# Designing a minibinder for a PadR family regulator

The target is a DNA-binding PadR family transcriptional regulator from Actinomycetota.

Target sequence: MYRHHEENMGPRRGRGRRGDFGPWGPGGGGPRGGGLGGPGGRRGRARRGNVKAALLALLAERPMHGYEMISELENRTGGIWRPSPGSVYPTLQLLEEEGLVTSAEQEGKRLFTITEQGATTAAADPEPWRAVADAAGDSAVKARESVHQLAVALKQVMMAGTEEQQARSLEIVGDAKRKLYGILAES

Starting binder: MSLEELLKPENTEGALEAFEEIIEDYEDDLKYIEEYENDEEAMRKIRKELSALEQLYEPLYAIYRKNQ

The predicted pose of the binder on its target:
């Protein structure tokens, strides 16, 4: 039975929470089965494409770093699908073990390049993220997209912003929190 | 999208699903980084991002439940 992810983000929900369960229930082991999201139903599953196929198709276009591929999938799906590093890097390792990609260190980062065998495999499904992107037409999907875009913006400020810019971005989040609680209080 | 539009149940549900997915991804990132890389600065930044997302998720979820 699928349990709700998190009705209780604060106080305890029972057992020790570090490493055993996230606040989102017992079904969340490891990187989410090759994609973003949990057992949250067909909508969530349809939005999580095949990570292996997606990475291979991206590398068929050009060599990329792992984080580049994460950003590309998020961008190409309008924010709907962002695979985690915890799913992407093991998948890249598998692709390399299968002879479909190679990697080399370049300027302190690992650059991945598709092989001829990998390119042949990728040609069978050149845009595996398209089904996820095509689901992005209704307002509920646009709401999901907005949250992903917020997360991307916040990450960019935290990675590249000054300490003052970072503090201001977190203050903006606090303001938004207060507004949401204000709405809750209105009955 | 406007706040009024976000608060329609179907849109709130979509936003909550996205928050849940992103938060789970960040928690997995923390486990990976702690276990294999032990990069304290990266973990500190991810924890701040995670806390910010949870601060938005919690009240939005409460609104969603009240409107059910």
């Amino acid at each position: 039975m699928y349990r709700h992810h998190e009705e209780n983000m604060g106080p305890r929900r029972g057992r020790g929470r570090r490493g055993d369960f996230g606040p989102w229930g017992p079904g969340g082991g490891g990187p989410r089965g090759g994609g973003l999201g949990g057992p949250g139903g067909r909508r969530g599953r349809a939005r999580r494409g095949n990570v292996k196929a997606a990475l291979l198709a991206l590398l068929a276009e050009r060599p990329m770093h792992g984080y580049e591929m994460i950003s590309e999938l998020e961008n190409r799906t309008g924010g709907i699908w962002r695979p985690s590093p915890g799913s992407v890097y093991p998948t890249l390792q598998l692709l390399e073990e299968e002879g479909l990609v190679t990697s080399a260190e370049q300027e302190g980062k690992r650059l991945f390049t598709i092989t001829e065998q990998g390119a042949t495999t990728a040609a069978a499904d050149p845009e595996p993220w398209r089904a996820v992107a095509d689901a992005a037409g209704d307002s509920a999907v646009k709401a999901r997209e907005s949250v992903h875009q917020l997360a991307v913006a916040l990450k960019q400020v935290m990675m590249a912003g000054t300490e003052e810019q970072q503090a201001r971005s977190l203050e903006i989040v606090g303001d938004a929190k207060r507004k949401l609680y204000g709405i809750l209080a209105e009955s | 999208m406007s706040l009024e539009e976000l608060l329609k149940p179907e849109n709130t549900e979509g936003a909550l699903e996205a928050f849940e997915e992103i938060i789970e991804d960040y928690e997995d990132d923390l486990k990976y980084i702690e276990e294999y890389e032990n990069d304290e600065e990266a973990m500190r930044k991810i924890r701040k991002e995670l806390s910010a997302l949870e601060q938005l998720y919690e009240p939005l979820y409460a609104i969603y439940r009240k409107n059910q």

Every structure and binding outcome described here is computed rather than measured.

## Binder helices facing target Val147 and Lys155

The first candidate has methionine in place of the binder's Leu6, alanine in place of Lys31 and leucine in place of Glu58. Leu6 and Glu58 graze target Ala143 and Tyr181 respectively, while Lys31 makes no steady contact. Under these changes, predicted binding is essentially unaffected. The replacements remain marginal too, which probably explains the tolerance. The starting design stays the incumbent, our best so far.

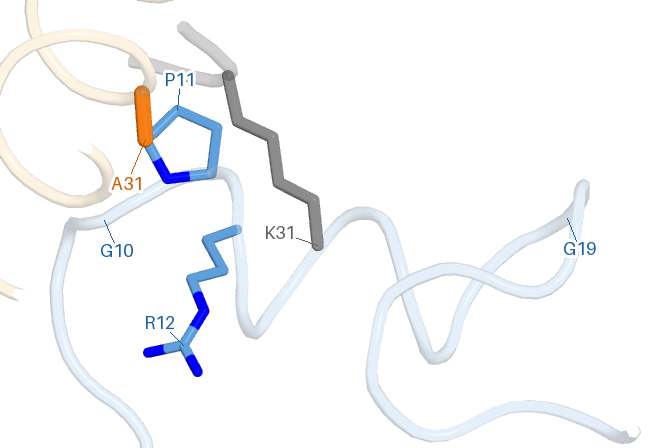
Alanine (orange) in place of binder Lys31 (gray), with target Gly10, Pro11, Arg12 and Gly19 (blue). In every panel, a dashed line is a polar contact in that particular model; the text goes by what most predictions agree on, which may be fewer bonds.

Next come aspartate in place of Ala18, isoleucine in place of Phe19 and tryptophan in place of Glu54. Ala18 rests against target Arg144 and Val147, Phe19 against Val147, and Glu54 is free. In prediction, this variant badly underperforms the incumbent. Trp54 reaches target Arg18 and Pro31, but the binder shifts and its Glu21 loses a salt bridge to target Arg144. Aspartate may be ill suited to the nonpolar Val147.

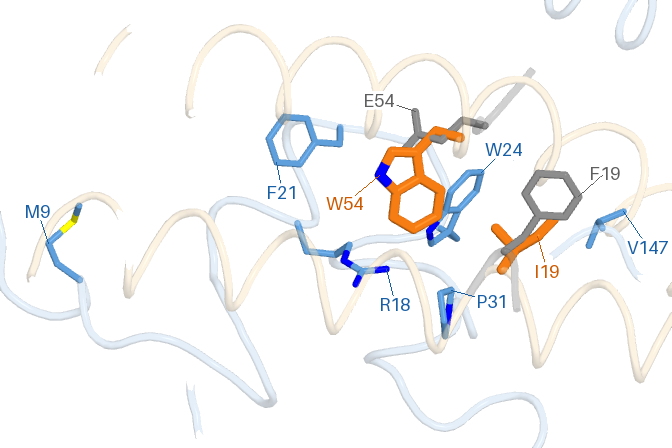
Tryptophan in place of Glu54 and isoleucine in place of Phe19, with target Arg18, Pro31 and Val147.

Consider alanine in place of Glu24, threonine in place of Glu49 and alanine in place of Pro59. Glu24 touches target Arg32; Glu49 meets target Leu154 and Met158 and pairs with Lys155; Pro59 lies on target Leu180 and Tyr181. The modelled interface is plausibly as stable as before, and the incumbent stands. Ala24 loses contact and Thr49 forms no salt bridge, while Ala59 keeps proline's partners. New contacts elsewhere may compensate.

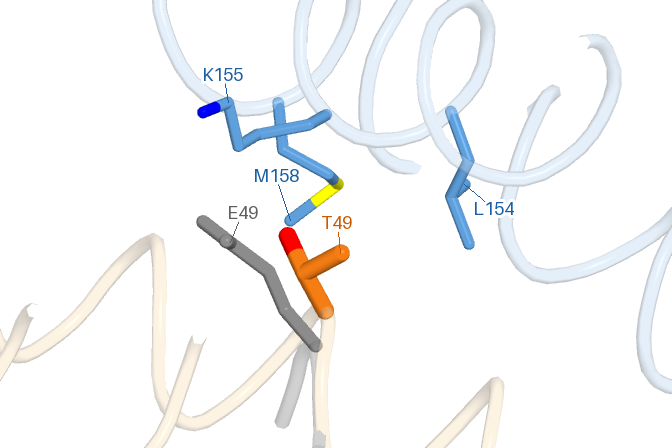
Threonine in place of Glu49, with target Leu154, Lys155 and Met158.

Now take valine in place of Ile22, methionine in place of Glu24 and aspartate in place of Lys66. Ile22 covers target Val147, His148 and Ala151, Glu24 touches target Arg32, and Lys66 hydrogen-bonds to the backbone of target Leu184. This set ranks below the incumbent in predicted binding. Val22 retains only Ala151, Met24 makes glancing contacts, and Asp66 loses the hydrogen bond. Shorter side chains at 22 and 66 probably leave gaps.

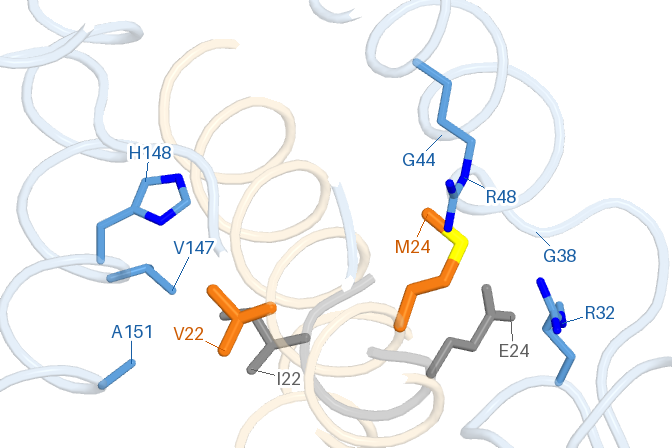
Methionine in place of Glu24 and valine in place of Ile22, with target Arg32, Arg48, Val147, His148 and Ala151.

## Target Ile183 and the surface around Arg144

Here we have isoleucine in place of Leu3, leucine in place of Ile33 and alanine in place of Pro59. Leu3 leans on target Ile183, Ile33 is free, and Pro59 lies on target Leu180 and Tyr181. This binder is predicted to grip the target better and becomes the incumbent, carrying all three changes forward. Ile3 makes only light contact, Leu33 none, and Ala59 keeps the same partners, but the shifted binder's Glu24 now pairs with target Arg48. Alanine may regularize helix 3, although it brought no net gain in its earlier combination.

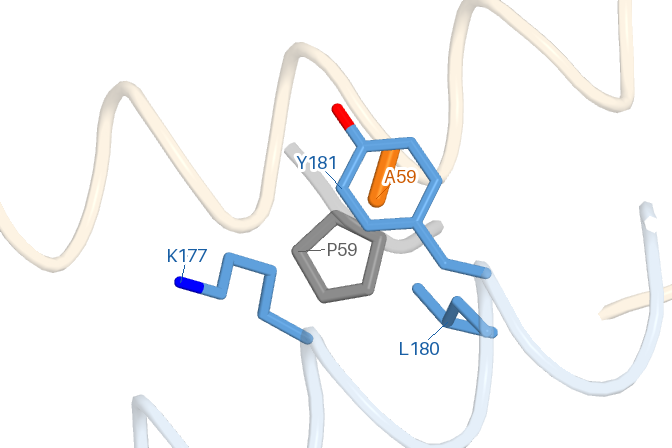
Alanine in place of Pro59, with target Lys177, Leu180 and Tyr181.

The next candidate has tyrosine in place of Ala18, glutamine in place of Asp28 and aspartate in place of Leu30. Ala18 sits against target Arg144, Val147 and His148, Asp28 touches target Gly86, and Leu30 is free. Modelled binding deteriorates sharply. Tyr18 hydrogen-bonds to His148, but binder Ile22 loses its packing and Gln28 finds no partner. The bulky ring may wedge helix 2 away.

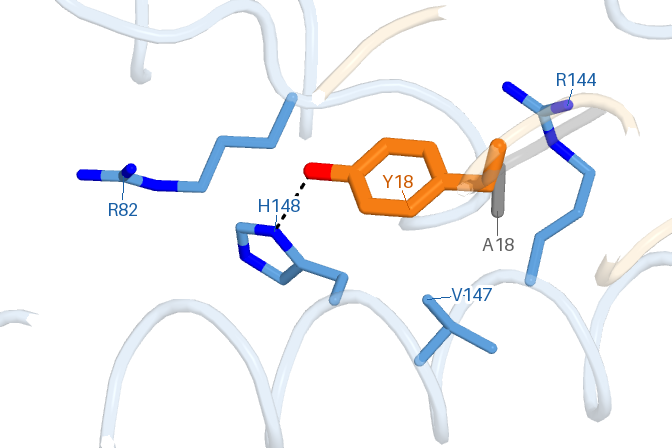
Tyrosine in place of Ala18, with target Arg82, Arg144, Val147 and His148.

Turn to phenylalanine in place of Glu10, glutamate in place of Asp28 and asparagine in place of Gln55. Glu10 brushes target Ala140, Asp28 touches target Gly86, and Gln55 hydrogen-bonds to target Lys177. Under these changes, predicted binding is much worse. Phe10 finds target Ser146, Val147 and Leu150, and Glu28 finds Pro85, but binder Met1 and Asn11 leave target Ala143. Asn55 loses the hydrogen bond, perhaps for lack of reach.

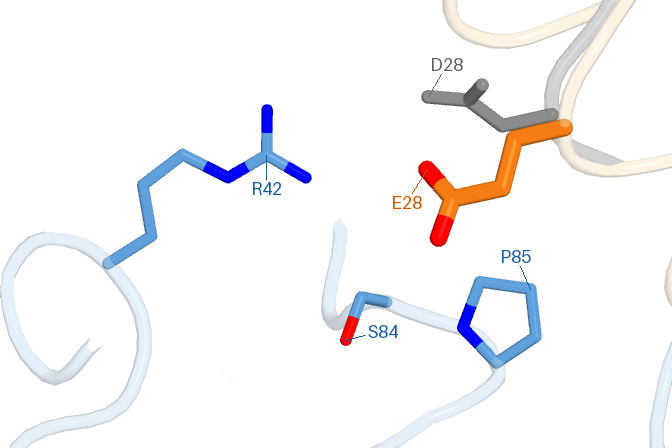
Glutamate in place of Asp28, with target Arg42, Ser84 and Pro85 and the old binder laid onto the new pose.

Now consider lysine in place of Glu20, phenylalanine in place of Glu21 and phenylalanine in place of Lys66. Glu20 skims a glycine-rich target loop, Glu21 bonds to target Arg144 and His148, and Lys66 to the Leu184 backbone. This variant's computed binding falls short of the incumbent's. Lys20 stays marginal, Phe21 moves to target Arg43, and Phe66 still touches Leu184. Neither ring can replace the lost polar bonds, a likely cost.

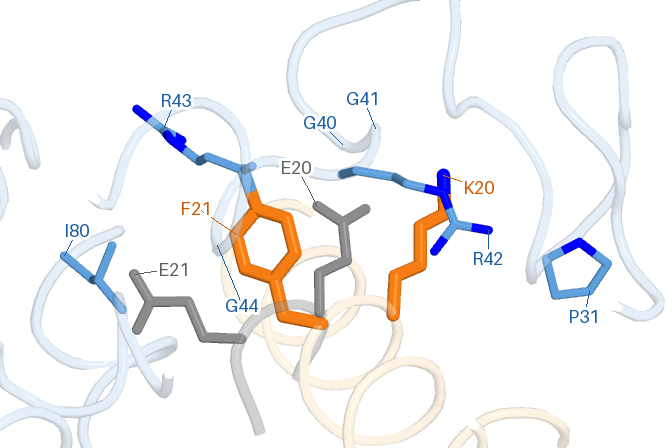
Phenylalanine in place of Glu21 and lysine in place of Glu20, with target Pro31, Gly40, Arg42 and Arg43.

Another candidate has tryptophan in place of Glu17, valine in place of Glu20 and valine in place of Glu49. Glu17 pairs with target Arg144, Glu20 skims the loop, and Glu49 meets target Leu154 and Met158. The predicted interface is plausibly less stable. Trp17 lies against target Phe21, Gly38 and Pro39, Val20 against Trp24, and Val49 adds Lys155. This packing apparently cannot repay the salt bridges lost at binder positions 17 and 24.

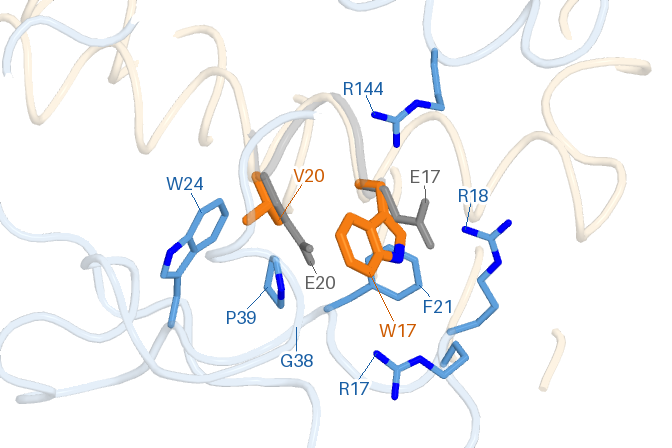
Tryptophan in place of Glu17 and valine in place of Glu20, with target Phe21, Trp24, Pro39 and Arg144 and the old binder laid onto the new pose.

## Target Lys155, Leu180 and the nearby helical surface

Take valine in place of Tyr26, which grazes target Ala151 and Lys155, and glutamate in place of Arg65, which is free. The pair ranks behind the incumbent in predicted binding. Neither replacement holds a contact, and binder Lys45 and Glu49 leave target Met158, although Glu49 regains its salt bridge to Lys155. The tyrosine may help position the helices.

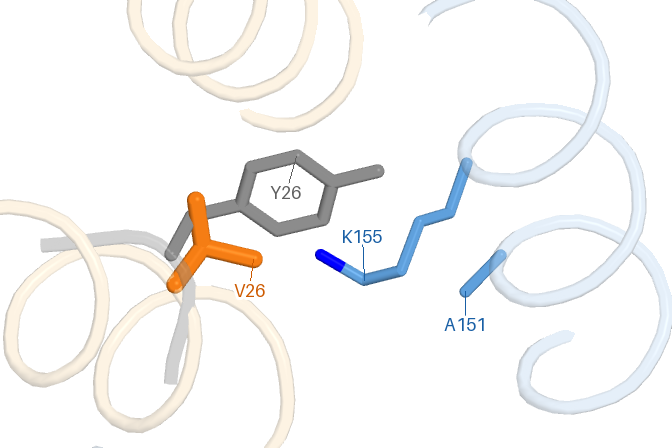
Valine in place of Tyr26, with target Ala151 and Lys155.

Next are isoleucine in place of Glu17, lysine in place of Glu49 and proline in place of Gln55. The old residues engage target Arg144, Leu154 with Met158, and Lys177, respectively. This binder is expected to grip the target far worse. The replacements still touch those partners, but the salt bridge at 17 and hydrogen bond at 55 vanish. Proline may also distort helix 3.

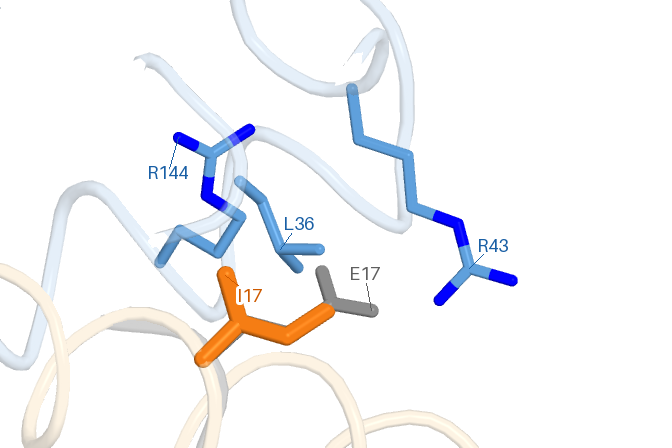
Isoleucine in place of Glu17, with target Leu36, Arg43 and Arg144 and the old binder laid onto the new pose.

Consider arginine in place of Glu58, which brushes target Tyr181, and glutamate in place of Leu60, which rests on target Leu180. Predicted binding deteriorates severely. No reliable binding arrangement emerges, so new contacts cannot be read. Burying a charge against Leu180 is a plausible cause.

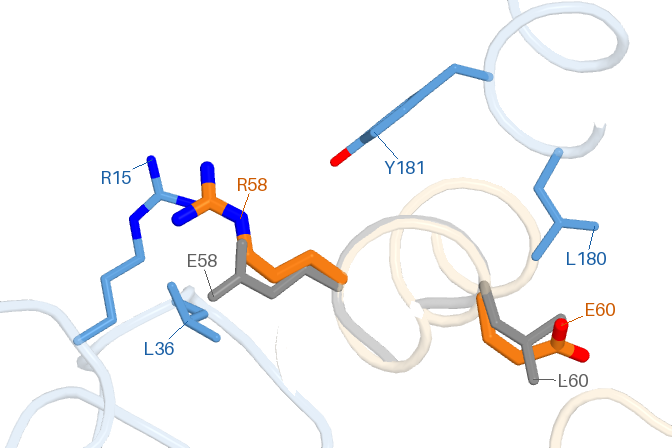
Arginine in place of Glu58 and glutamate in place of Leu60, with target Leu180 and Tyr181 and the variant laid onto the earlier pose.

Now we have leucine in place of Phe19, which touches target Val147, and histidine in place of Tyr64, which is free. Under these changes, modelled binding is far worse. Leu19 still meets Val147 and His64 stays free, so their contacts explain little. Binder Leu56 leaves target Leu180, suggesting that the aromatics may support the binder's shape.

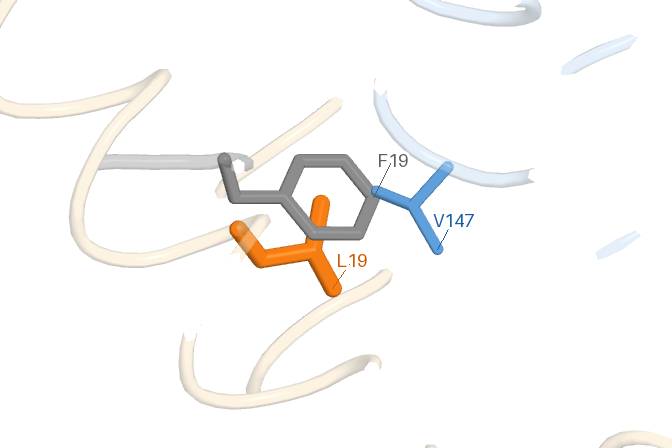
Leucine in place of Phe19, with target Val147.

This candidate has phenylalanine in place of Glu20, proline in place of Tyr26 and aspartate in place of Glu54. Glu20 skims the target loop, Tyr26 grazes target Ala151 and Lys155, and Glu54 is free. Its predicted binding trails the incumbent's by far. The model cannot place it with confidence, possibly because proline disrupts helix 2.

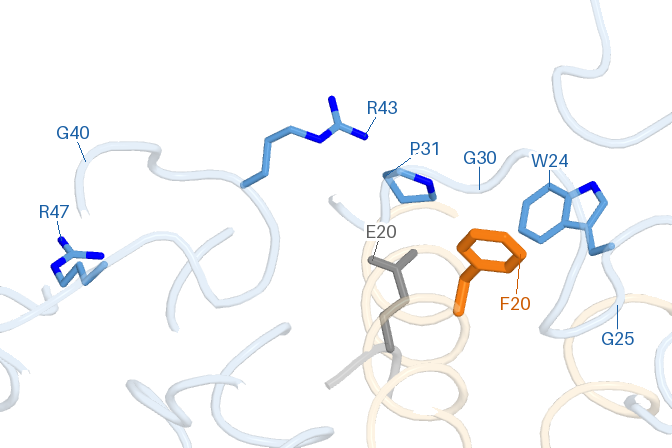
Phenylalanine in place of Glu20, with target Trp24, Pro31, Gly40, Arg43 and Arg47.

## The binder's ends, near target Ser139 and Ile183

Take serine in place of Asn11 and tryptophan in place of Ile63. Asn11 hydrogen-bonds to target Ser139 and Ala140 and touches Ala143; Ile63 lies on target Leu180 and Leu184. The computed interface is plausibly less stable. Ser11 bonds only to the Ser139 backbone, and Trp63 keeps only Leu184. Serine may be too short and tryptophan too bulky.

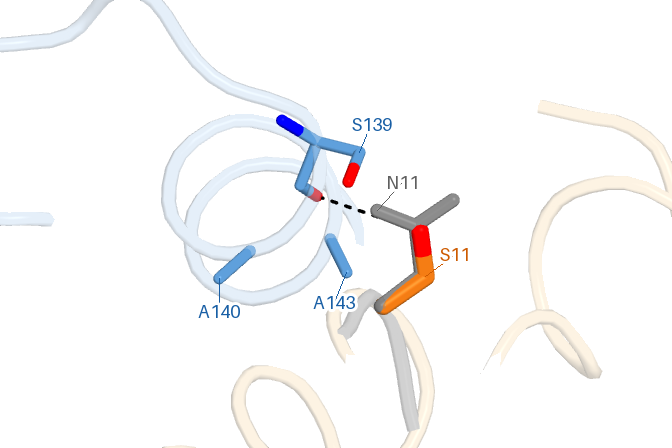
Serine in place of Asn11, with target Ser139, Ala140 and Ala143 and the old binder laid onto the new pose.

Consider alanine in place of Leu7, which leans on target Ile183, and phenylalanine in place of Ile23, which is free. The pair outranks the incumbent in predicted binding, and both changes are kept. Ala7 and Phe23 touch the target only lightly, but binder Ile3 now settles on target Ala176 and Leu180, and the Met1 backbone hydrogen-bonds to target Ser146. The smaller residue may let helix 1 sit closer, though neither change is tested alone.

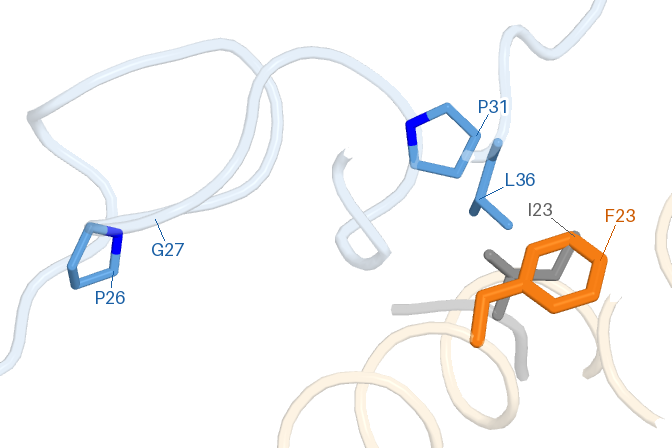
Phenylalanine in place of Ile23, with target Pro26, Gly27, Pro31 and Leu36.

## What the target wants

The best design overall carries Ile3, Ala7, Phe23, Leu33 and Ala59. Its interface is confidently predicted, with better computed binding than the start.

Final binder: MSIEELAKPENTEGALEAFEEIFEDYEDDLKYLEEYENDEEAMRKIRKELSALEQLYEALYAIYRKNQ

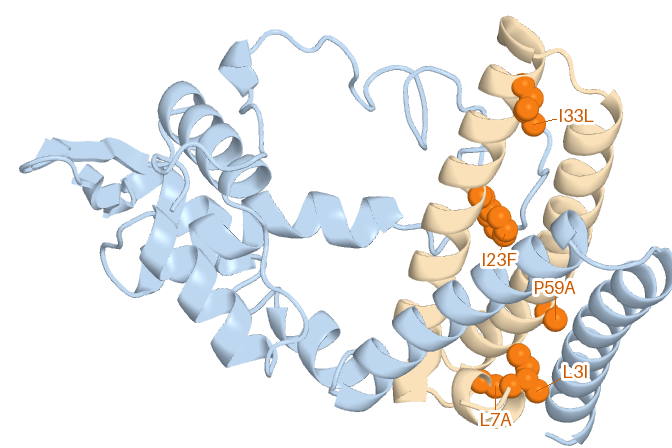
The final complex, with the target pale blue, the binder pale orange and side chains that differ from the start as orange spheres.

Because changes come in groups, each positional preference is an inference. The predictions favor nonpolar packing on two target helices. Binder Ala18, Phe19 and Ile22 cover target Val147, with position 18 small and position 19 aromatic. Binder Ile3, Leu56, Ala59, Leu60 and Ile63 surround target Leu180, with a small residue nearby at 7.

Around this core, the predictions favor binder glutamates at 17 and 21 for target Arg144, Asn11 for target Ser139, Gln55 for target Lys177, Lys66 for the target Leu184 backbone, and Tyr26 beside target Lys155. Binder positions 6 and 31 appear more forgiving.

They disfavor charge at binder positions 18 and 60, bulky rings at 18 and 63, proline at 26 or 55, and trading salt bridges for packing against the target's glycine-rich loop.